# A nanobody on the helical face of a STAS domain

A histidine projects from a helix of the target, a STAS domain-containing protein from Candidatus Falkowbacteria. Its ring can both pack against other side chains and form hydrogen bonds, and small or nonpolar residues follow it along the helix. The binder is a 119-residue nanobody.

Target sequence: MIKLSRKEIDMHSIPMEERGDIVILRLDGPLDPAHANALQHYLAILLTAGWKKVIIDMNEVSAILSYGCGTLTHLIKEAKQNGMQMKFFGFQPEPKAVLERNNIDKILPCYATEEEAIASFSS

Starting nanobody: QVQLQESGGGLVQAGGSLRLSCAASGSTFIFNVMGWYRQAPGKLRELVAAIFSDGFALYADSVKGRFTISRDNAKNTVYLQMNSLKAEDTAVYYCNALLRRGGKWQAYWGQGTQVTVSS

Predicted structure:
């Protein structure tokens, strides 16, 4: 496992935090094509560095369109293909309703809080 | 057979500059990600900078503002311009390239080049 060092937030970047053997990515704003592309970039870096436990913080994500649902589904599939566990927490009410309407909530490992998502790797 | 070859390392005084290069051979693919990692004695290898084929780049906080990563996709080459070097930048610097095929990621590593910053 390669140390990634903490990244300072800049426009077009996603905050990344290391917590033991877990990495947390903190999204901000709507899940649009630019965010989808950035998530793919971070997935590649995390895989290169040998990280196998990733949590996506959705607390600041204000909207998910049908495109965003496809993005989340593809990210989980690709992570699994490469030996990575990807989990999510903190969906706002409207994004959560979008996942439920599209039956995506059943295939996404979603948790209410960061602590619950972290604890889920120990079960 | 993909091979990565680093060049440009060496000894430099604090405050000085170096430019690292890494050329990939044995492949006609444009790598999805190319980057630089470093390892100092007794420390873990750490990410320094990475750049994607679309130009997206990210940096470790410790080098942001001093180092610039760039790439030439036609030459399958990645560069690291290192300015305002400090003693704590002393390390072996490793080139990395990452190729995505069918949802799988394959990583390639160079042998490393020593950078030594004297005070």
């Amino acid at each position: 496992m390669i140390k990634l060092s903490r990244k300072e937030i800049d426009m077009h970047s996603i905050p990344m935090e290391e917590r033991g053997d877990i990495v947390i990515l903190r999204l901000d704003g709507p899940l649009d094509p630019a965010h989808a592309n950035a998530l793919q970039h971070y997935l590649a870096i995390l895989l290169t560095a040998g990280w196998k436990k990733v949590i996506i913080d959705m607390n600041e994500v204000s909207a998910i369109l049908s495109y965003g649902c496809g993005t989340l589904t593809h990210l989980i599939k690709e992570a699994k293909q490469n030996g990575m566990q990807m989990k999510f927490f903190g969906f706002q009410p409207e994004p959560k309703a979008v996942l439920e309407r599209n039956n995506i909530d059943k295939i996404l490992p979603c948790y209410a809080t960061e602590e619950e998502a972290i604890a889920s790797f120990s079960s | 057979q993909v091979q990565l070859q680093e060049s440009g390392g060496g000894l430099v005084q604090a405050g000085g500059s170096l430019r690292l290069s890494c050329a990939a051979s044995g492949s006609t693919f444009i790598f999805n990600v190319m980057g630089w990692y470093r390892q100092a004695p007794g420390k873990l290898r750490e990410l320094v900078a990475a750049i994607f084929s679309d130009g997206f780049a990210l940096y470790a906080d410790s080098v942001k503002g001093r180092f610039t990563i760039s790439r030439d996709n036609a030459k399958n080459t990645v560069y690291l311009q290192m300015n305002s070097l400090k003693a704590e930048d002393t390390a072996v610097y490793y080139c990395n390239a990452l190729l995505r095929r069918g949802g799988k990621w394959q990583a390639y590593w160079g042998q490393g080049t020593q950078v030594t910053v004297s005070s």

Numbering runs sequentially along each chain, without an antibody numbering scheme. All structures here are computer models, and all binding effects are predicted from them rather than measured.

The histidine is target H41. At the start, the binder's CDR2 loop surrounds it with F52, D54 and F56, while CDR3 reaches target A44, L47, E78 and N82. Each variant is built on and compared with the reference, the best design so far.

## 1. F52Q

Under F52Q, the interface is predicted to become much weaker. Binder F52 lies against target H41, A44 and I45, whereas the glutamine variant finds no dependable binding position. A flexible, polar amide is probably a poor substitute for a flat ring on this largely nonpolar patch. F52 stays.

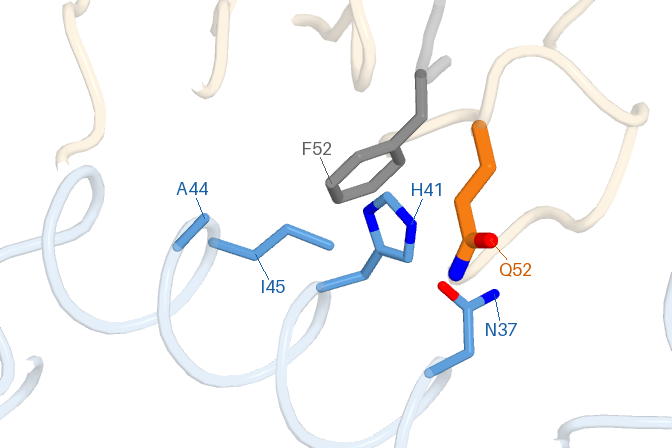
F52Q beside target N37, H41, A44 and I45, with the old side chain gray, the new one orange and target residues blue. Throughout, dashed lines are the polar contacts of just the one model drawn; the description keeps to bonds found in a majority of the models.

## 2. W105Y

Introduced into this binder, W105Y is a predicted improvement for binding. The CDR3 tryptophan packs against target A44, L47 and E78, hydrogen-bonds to E78, and bonds through its backbone to N82. Tyrosine preserves all of this and adds a hydrogen bond to target Q40, although the binder shifts and its L58 leaves target Y42. A ring tipped with a hydroxyl seems well suited to a nonpolar site with a polar rim. This variant becomes the reference.

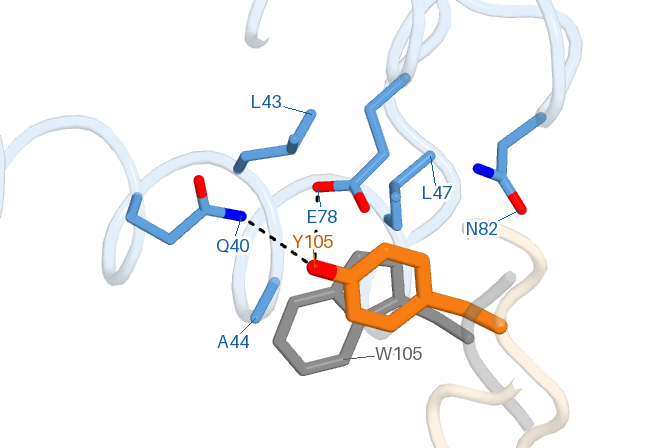
W105Y among target Q40, L43, A44, L47, E78 and N82.

## 3. N32Y

The N32Y variant's modelled grip on the target is tighter than before. The CDR1 asparagine has no lasting contact, but the larger tyrosine reaches target A44. Elsewhere, binder R45 forms a backbone hydrogen bond with target K3, and binder D61 meets target E8. Covering more of the helix plausibly helps, though these distant changes may share the credit. N32Y is carried forward.

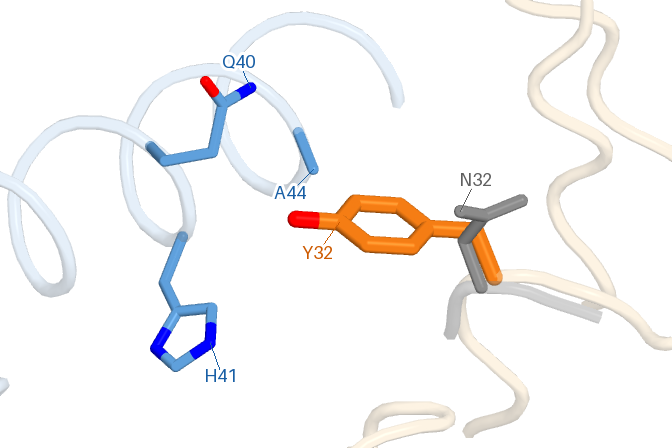
N32Y near target Q40, H41 and A44.

## 4. F52L + F56A + Y105R

According to the prediction, F52L + F56A + Y105R makes the binder far worse at holding the target. No reliable complex emerges. Three rings disappear together: F52 from target H41 and I45, F56 from H12 and H41, and Y105 from its site between A44 and E78. Lost aromatic packing is a likely cause, but the blame cannot be divided. The reference stands.

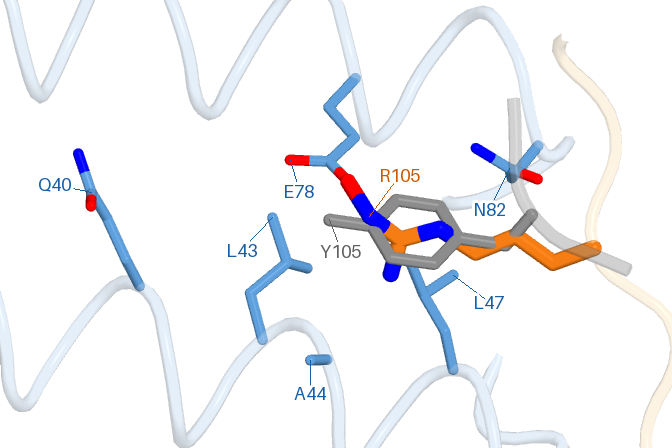
Y105R with target Q40, L43, A44, L47, E78 and N82.

## 5. F52H + F56Q + L58F

F52H + F56Q + L58F: a much worse binder, by prediction. Binder H52 keeps target H41 but loses I45. Q56 trades target H12 for M11 and hydrogen-bonds to H41, while F58 moves from target M11 to I9 and H41. All three now touch the histidine, which suggests that crowding around it cannot replace coverage of the nonpolar helix surface. None is kept.

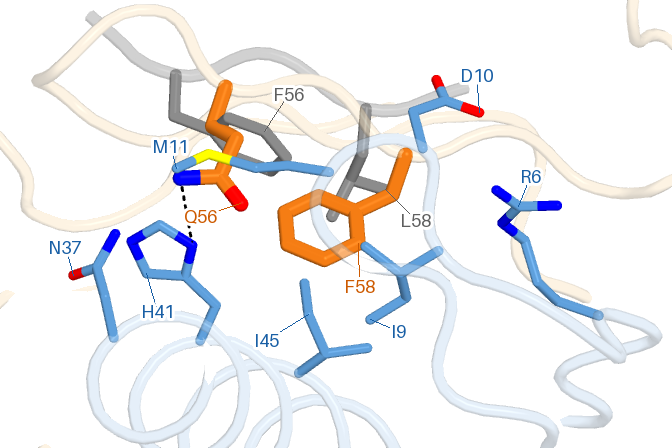
F56Q and L58F with target R6, I9, D10, M11, N37, H41 and I45.

## 6. L98E + G103A + Y105N

For L98E + G103A + Y105N, the computed binding verdict is strongly unfavorable. The nanobody docks differently. Its residue 98 leaves target A44, residue 103 loses its backbone bond to N82, and N105 merely grazes target D10, giving up all the tyrosine's contacts. Replacing two packing side chains with charged or polar ones may unseat CDR3, though no mutation is isolated. The reference is unchanged.

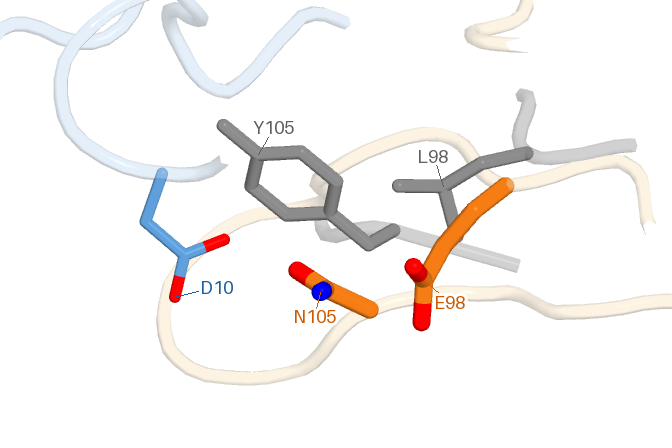
Y105N and L98E near target D10, with the old binder laid onto the new pose.

## 7. R100K + G102D + G103A

Under R100K + G102D + G103A, the interface is expected to become weaker. Lysine preserves the salt bridge to target E78, and A103 keeps the backbone bond to N82 while also packing against E78. Binder D102 brushes that same glutamate, so repulsion between the acids is possible. Contacts near the target's N-terminus also rearrange, leaving the cause uncertain. The variant is set aside.

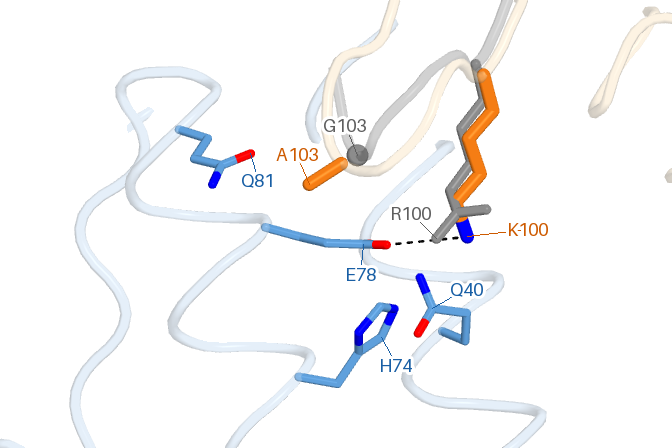
G103A and R100K with target Q40, H74, E78 and Q81.

## 8. L58I

In this binder, L58I is predicted to be a neutral change for binding. Leucine touches target M11, and isoleucine touches both M11 and I45. The two isomers apparently serve about equally well here, despite the extra contact. The reference retains leucine.

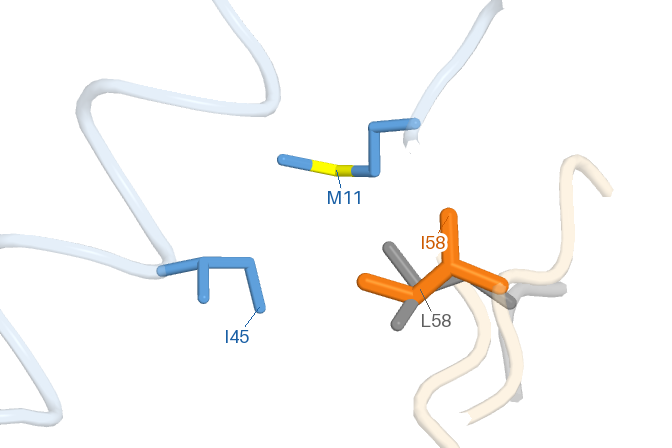
L58I beside target M11 and I45.

## 9. F56Y + L58I + L98A

The F56Y + L58I + L98A variant's predicted grip is tighter than before. The binder shifts: Y56 keeps target H41 but leaves H12, I58 moves from M11 onto H41, Y42 and I45, and the smaller A98 rests on T48 instead of A44. Binder V33, Y37 and L47 take up contacts with target T48, A49 and I45 respectively, while binder Y32 loses its packing on A44 and Y37 leaves I2 and T48.

The nanobody seems to settle more fully along the helix. Since L58I alone is neutral, the gain presumably needs one or both of the other mutations. All three enter the reference.

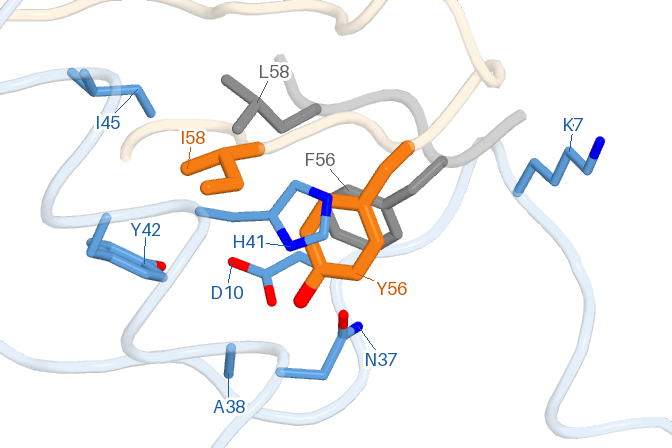
L58I and F56Y with target K7, D10, N37, A38, H41, Y42 and I45.

## 10. F29D

According to the prediction, F29D makes the binder no better or worse at holding the target. Neither side chain at this CDR1 position has a steady contact, which probably explains why so drastic a chemical change passes unnoticed. It is not adopted here.

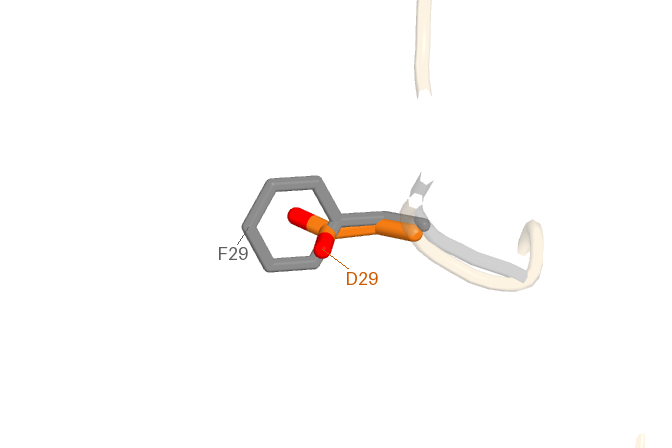
F29D, with no target residue close enough to be drawn.

## 11. D54S

D54S: a far worse binder in the model. The variant has no dependable docking position, although binder D54 only skims target K7 and H41 in the reference. Such light contacts do not explain the loss. The carboxylate may offer electrostatic attraction or help shape the CDR2 turn. D54 stays.

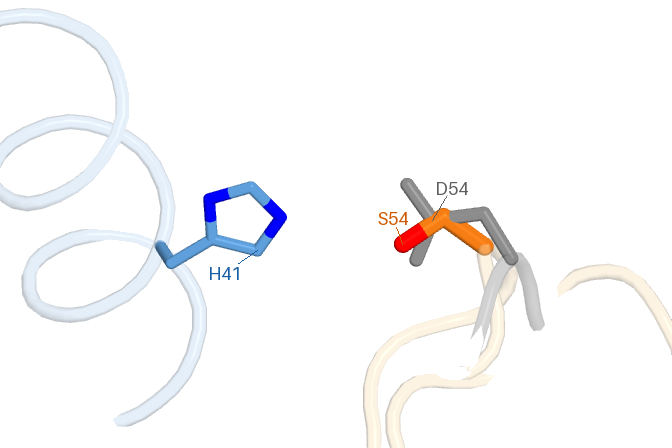
D54S near target H41, with the variant laid onto the earlier design's pose.

## 12. D54E + G103S + A107R

With D54E + G103S + A107R, the predicted verdict on binding is strongly unfavorable. No convincing complex forms. Glutamate keeps the charge near target H41 but lengthens its reach, serine restricts a backbone that bonds to target N82, and arginine brings bulk where alanine fits against target T48. Any of these could be responsible, and none is retained.

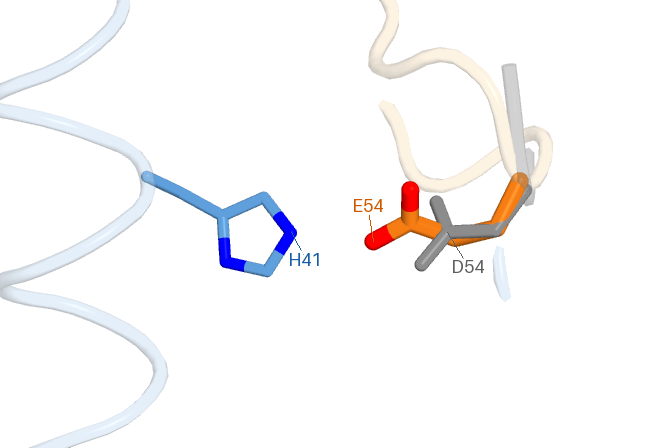
D54E near target H41, with the variant laid onto the earlier design's pose.

## 13. Y32R + F52Y + Y59A

Under Y32R + F52Y + Y59A, the modelled interface becomes weaker. Binder Y52 still covers target H41, A44 and I45, and adds a hydrogen bond to the H41 backbone. However, the binder shifts and its I58 loses H41. R32 and A59 also forfeit the tyrosines' faint contacts with target A44 and with E8 and D10, respectively. The new hydrogen bond appears insufficient to offset the other changes, and the reference holds.

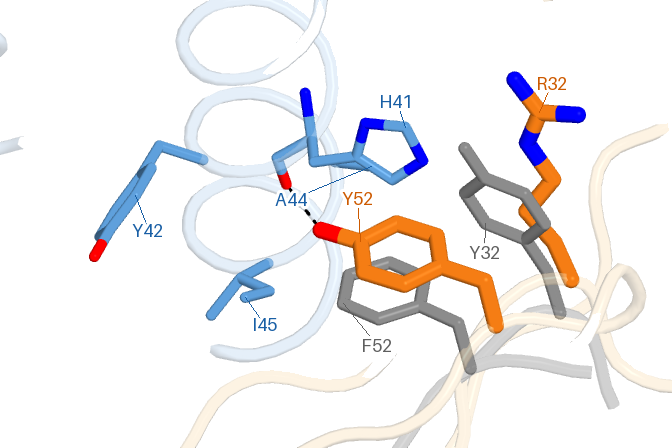
F52Y and Y32R with target H41, Y42, A44 and I45.

## 14. N96P

Introduced into this binder, N96P is computed to be neutral for binding. Asparagine packs against target T48 and hydrogen-bonds to its backbone, whereas proline hardly reaches it. Meanwhile, binder Y105 gains a hydrogen bond to target E78. Either this compensates or the asparagine's bond matters little. N96 remains.

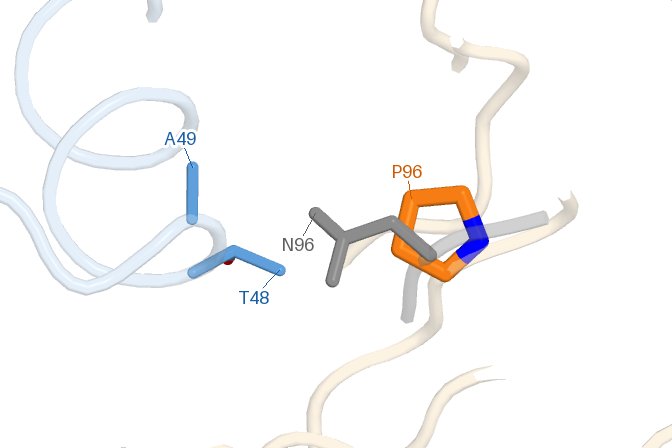
N96P beside target T48 and A49.

## 15. D54L + N96H + R100H

The D54L + N96H + R100H variant's grip is predicted to be much looser than before. The model cannot place it reliably. The mutations remove the acid near target H41, the amide bonded to T48 and the arginine paired with E78. Losing polar partners across the site is a plausible cause, but this variant cannot separate them. It is discarded.

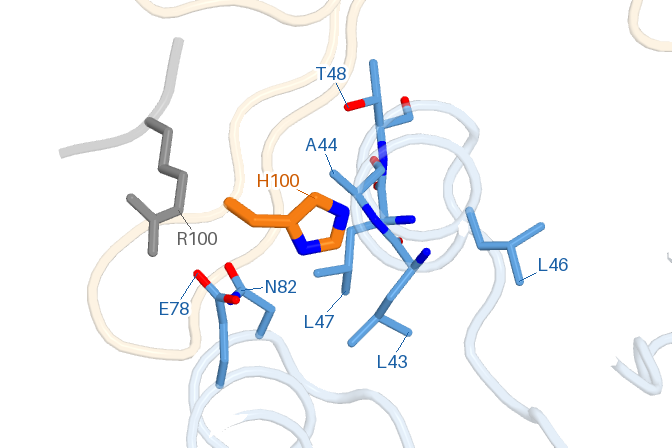
R100H with target L43, A44, L46, L47, T48, E78 and N82, the variant laid onto the earlier design's pose.

## 16. R100H

According to the prediction, R100H alone makes the binder far worse at holding the target. Histidine, shorter and mostly uncharged at neutral pH, loses the salt bridge to target E78 and finds no stable substitute. The binder shifts, its Y56 gains target A38, and its V33, I58 and G102 release target T48, I45 and Q81 respectively. The salt bridge therefore seems to help position the whole interface, and its loss could suffice to explain the previous variant. R100 stays.

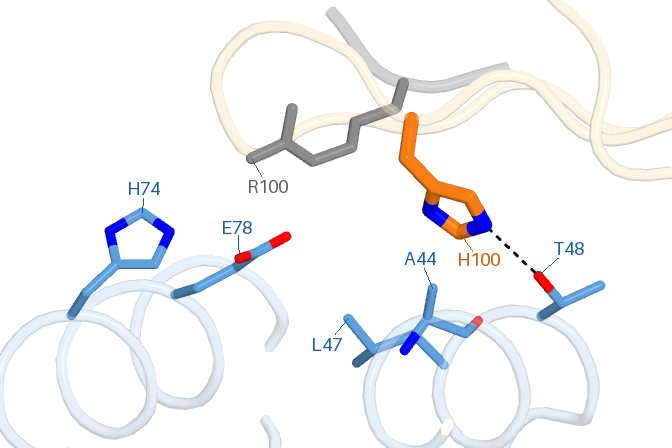
R100H with target A44, L47, T48, H74 and E78.

## 17. F29D + A57L + K104I

F29D + A57L + K104I: a better binder, as computed. D29 still has no steady contact. Binder A57 has a backbone bond to target K7 and packs against E8, while L57 only brushes D10. Isoleucine at 104 rests on target Q81, as lysine does. These contacts do not explain the gain. F29D alone is neutral, which points toward the other two mutations, perhaps through loop shape. All three are carried forward.

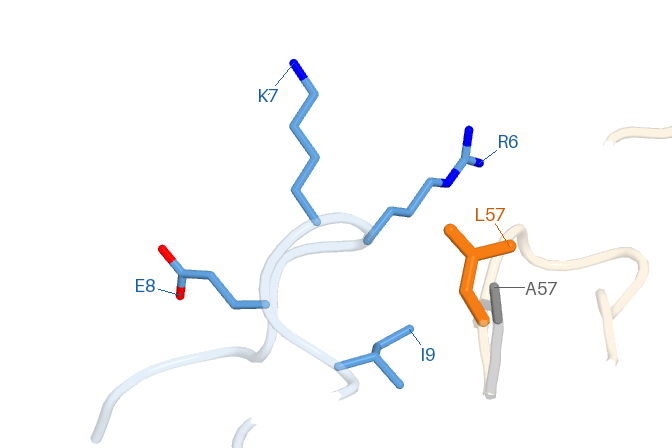
A57L with target R6, K7, E8 and I9.

## 18. F52Y + I58S + A98N

For F52Y + I58S + A98N, the expected binding verdict is strongly unfavorable. Y52 hydrogen-bonds to the backbone of target H41 and touches M11, but leaves A44 and I45. S58 touches only M11, abandoning target H41, Y42 and I45, and N98 replaces packing on T48 with a hydrogen bond. As the binder shifts, its V33, Y37 and L47 lose target T48, A49 and M16. New polar bonds, including one from binder D54 to target N37, apparently cannot repay so much lost packing. The reference is retained.

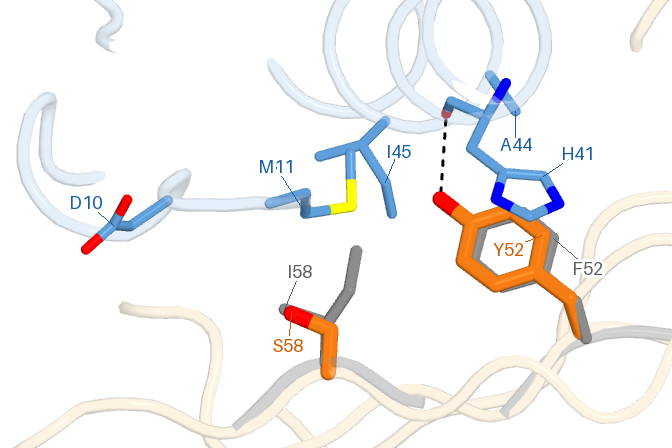
F52Y and I58S with target D10, M11, H41, A44 and I45, the old binder laid onto the new pose.

## What this target wants from a binder

The best design is variant 17, which carries F29D + N32Y + F56Y + A57L + L58I + L98A + K104I + W105Y. It is predicted to bind far better than the starting nanobody, with a confidently modelled interface.

Final nanobody: QVQLQESGGGLVQAGGSLRLSCAASGSTDIFYVMGWYRQAPGKLRELVAAIFSDGYLIYADSVKGRFTISRDNAKNTVYLQMNSLKAEDTAVYYCNAALRRGGIYQAYWGQGTQVTVSS

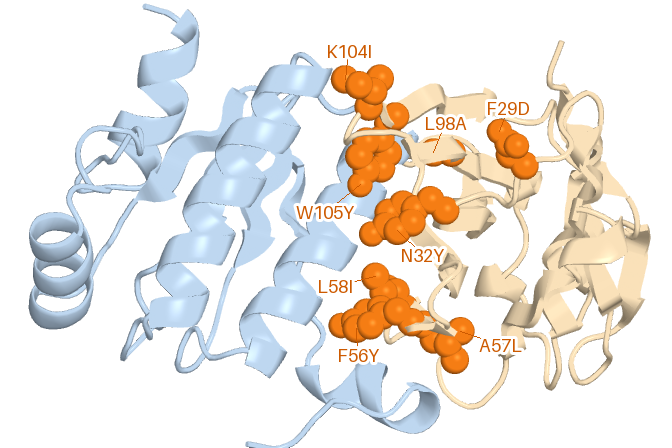
The whole final complex, with the target pale blue, the binder pale orange and side chains that differ from the start as orange spheres.

Along the target helix from H41 to A49, the predictions favor close, largely nonpolar packing. The binder supplies phenylalanine at 52 over H41, A44 and I45, a ring at 56 against H41, and an aliphatic side chain at 58 across H41, Y42 and I45. Small residues at binder 33, 98 and 107 fit around target T48, and framework Y37, L47 and W109 extend the cover. Tyrosine at binder 32 is favored over asparagine, although its packing on A44 does not persist.

The predictions also favor particular polar partners. Binder D54 hydrogen-bonds to target H41 in the final model, and R100 supplies a long, positive side chain for target E78. Binder Y105 spans target A44, L47, E78 and N82, while the backbones of G102 and G103 bond to target Q81 and N82.

The clearest changes to avoid are glutamine at binder 52, serine at 54 and histidine at 100, each strongly disfavored alone. Combined mutations further caution against stripping out rings or trading helix packing for hydrogen bonds. Binder positions 29 and 96 appear more tolerant.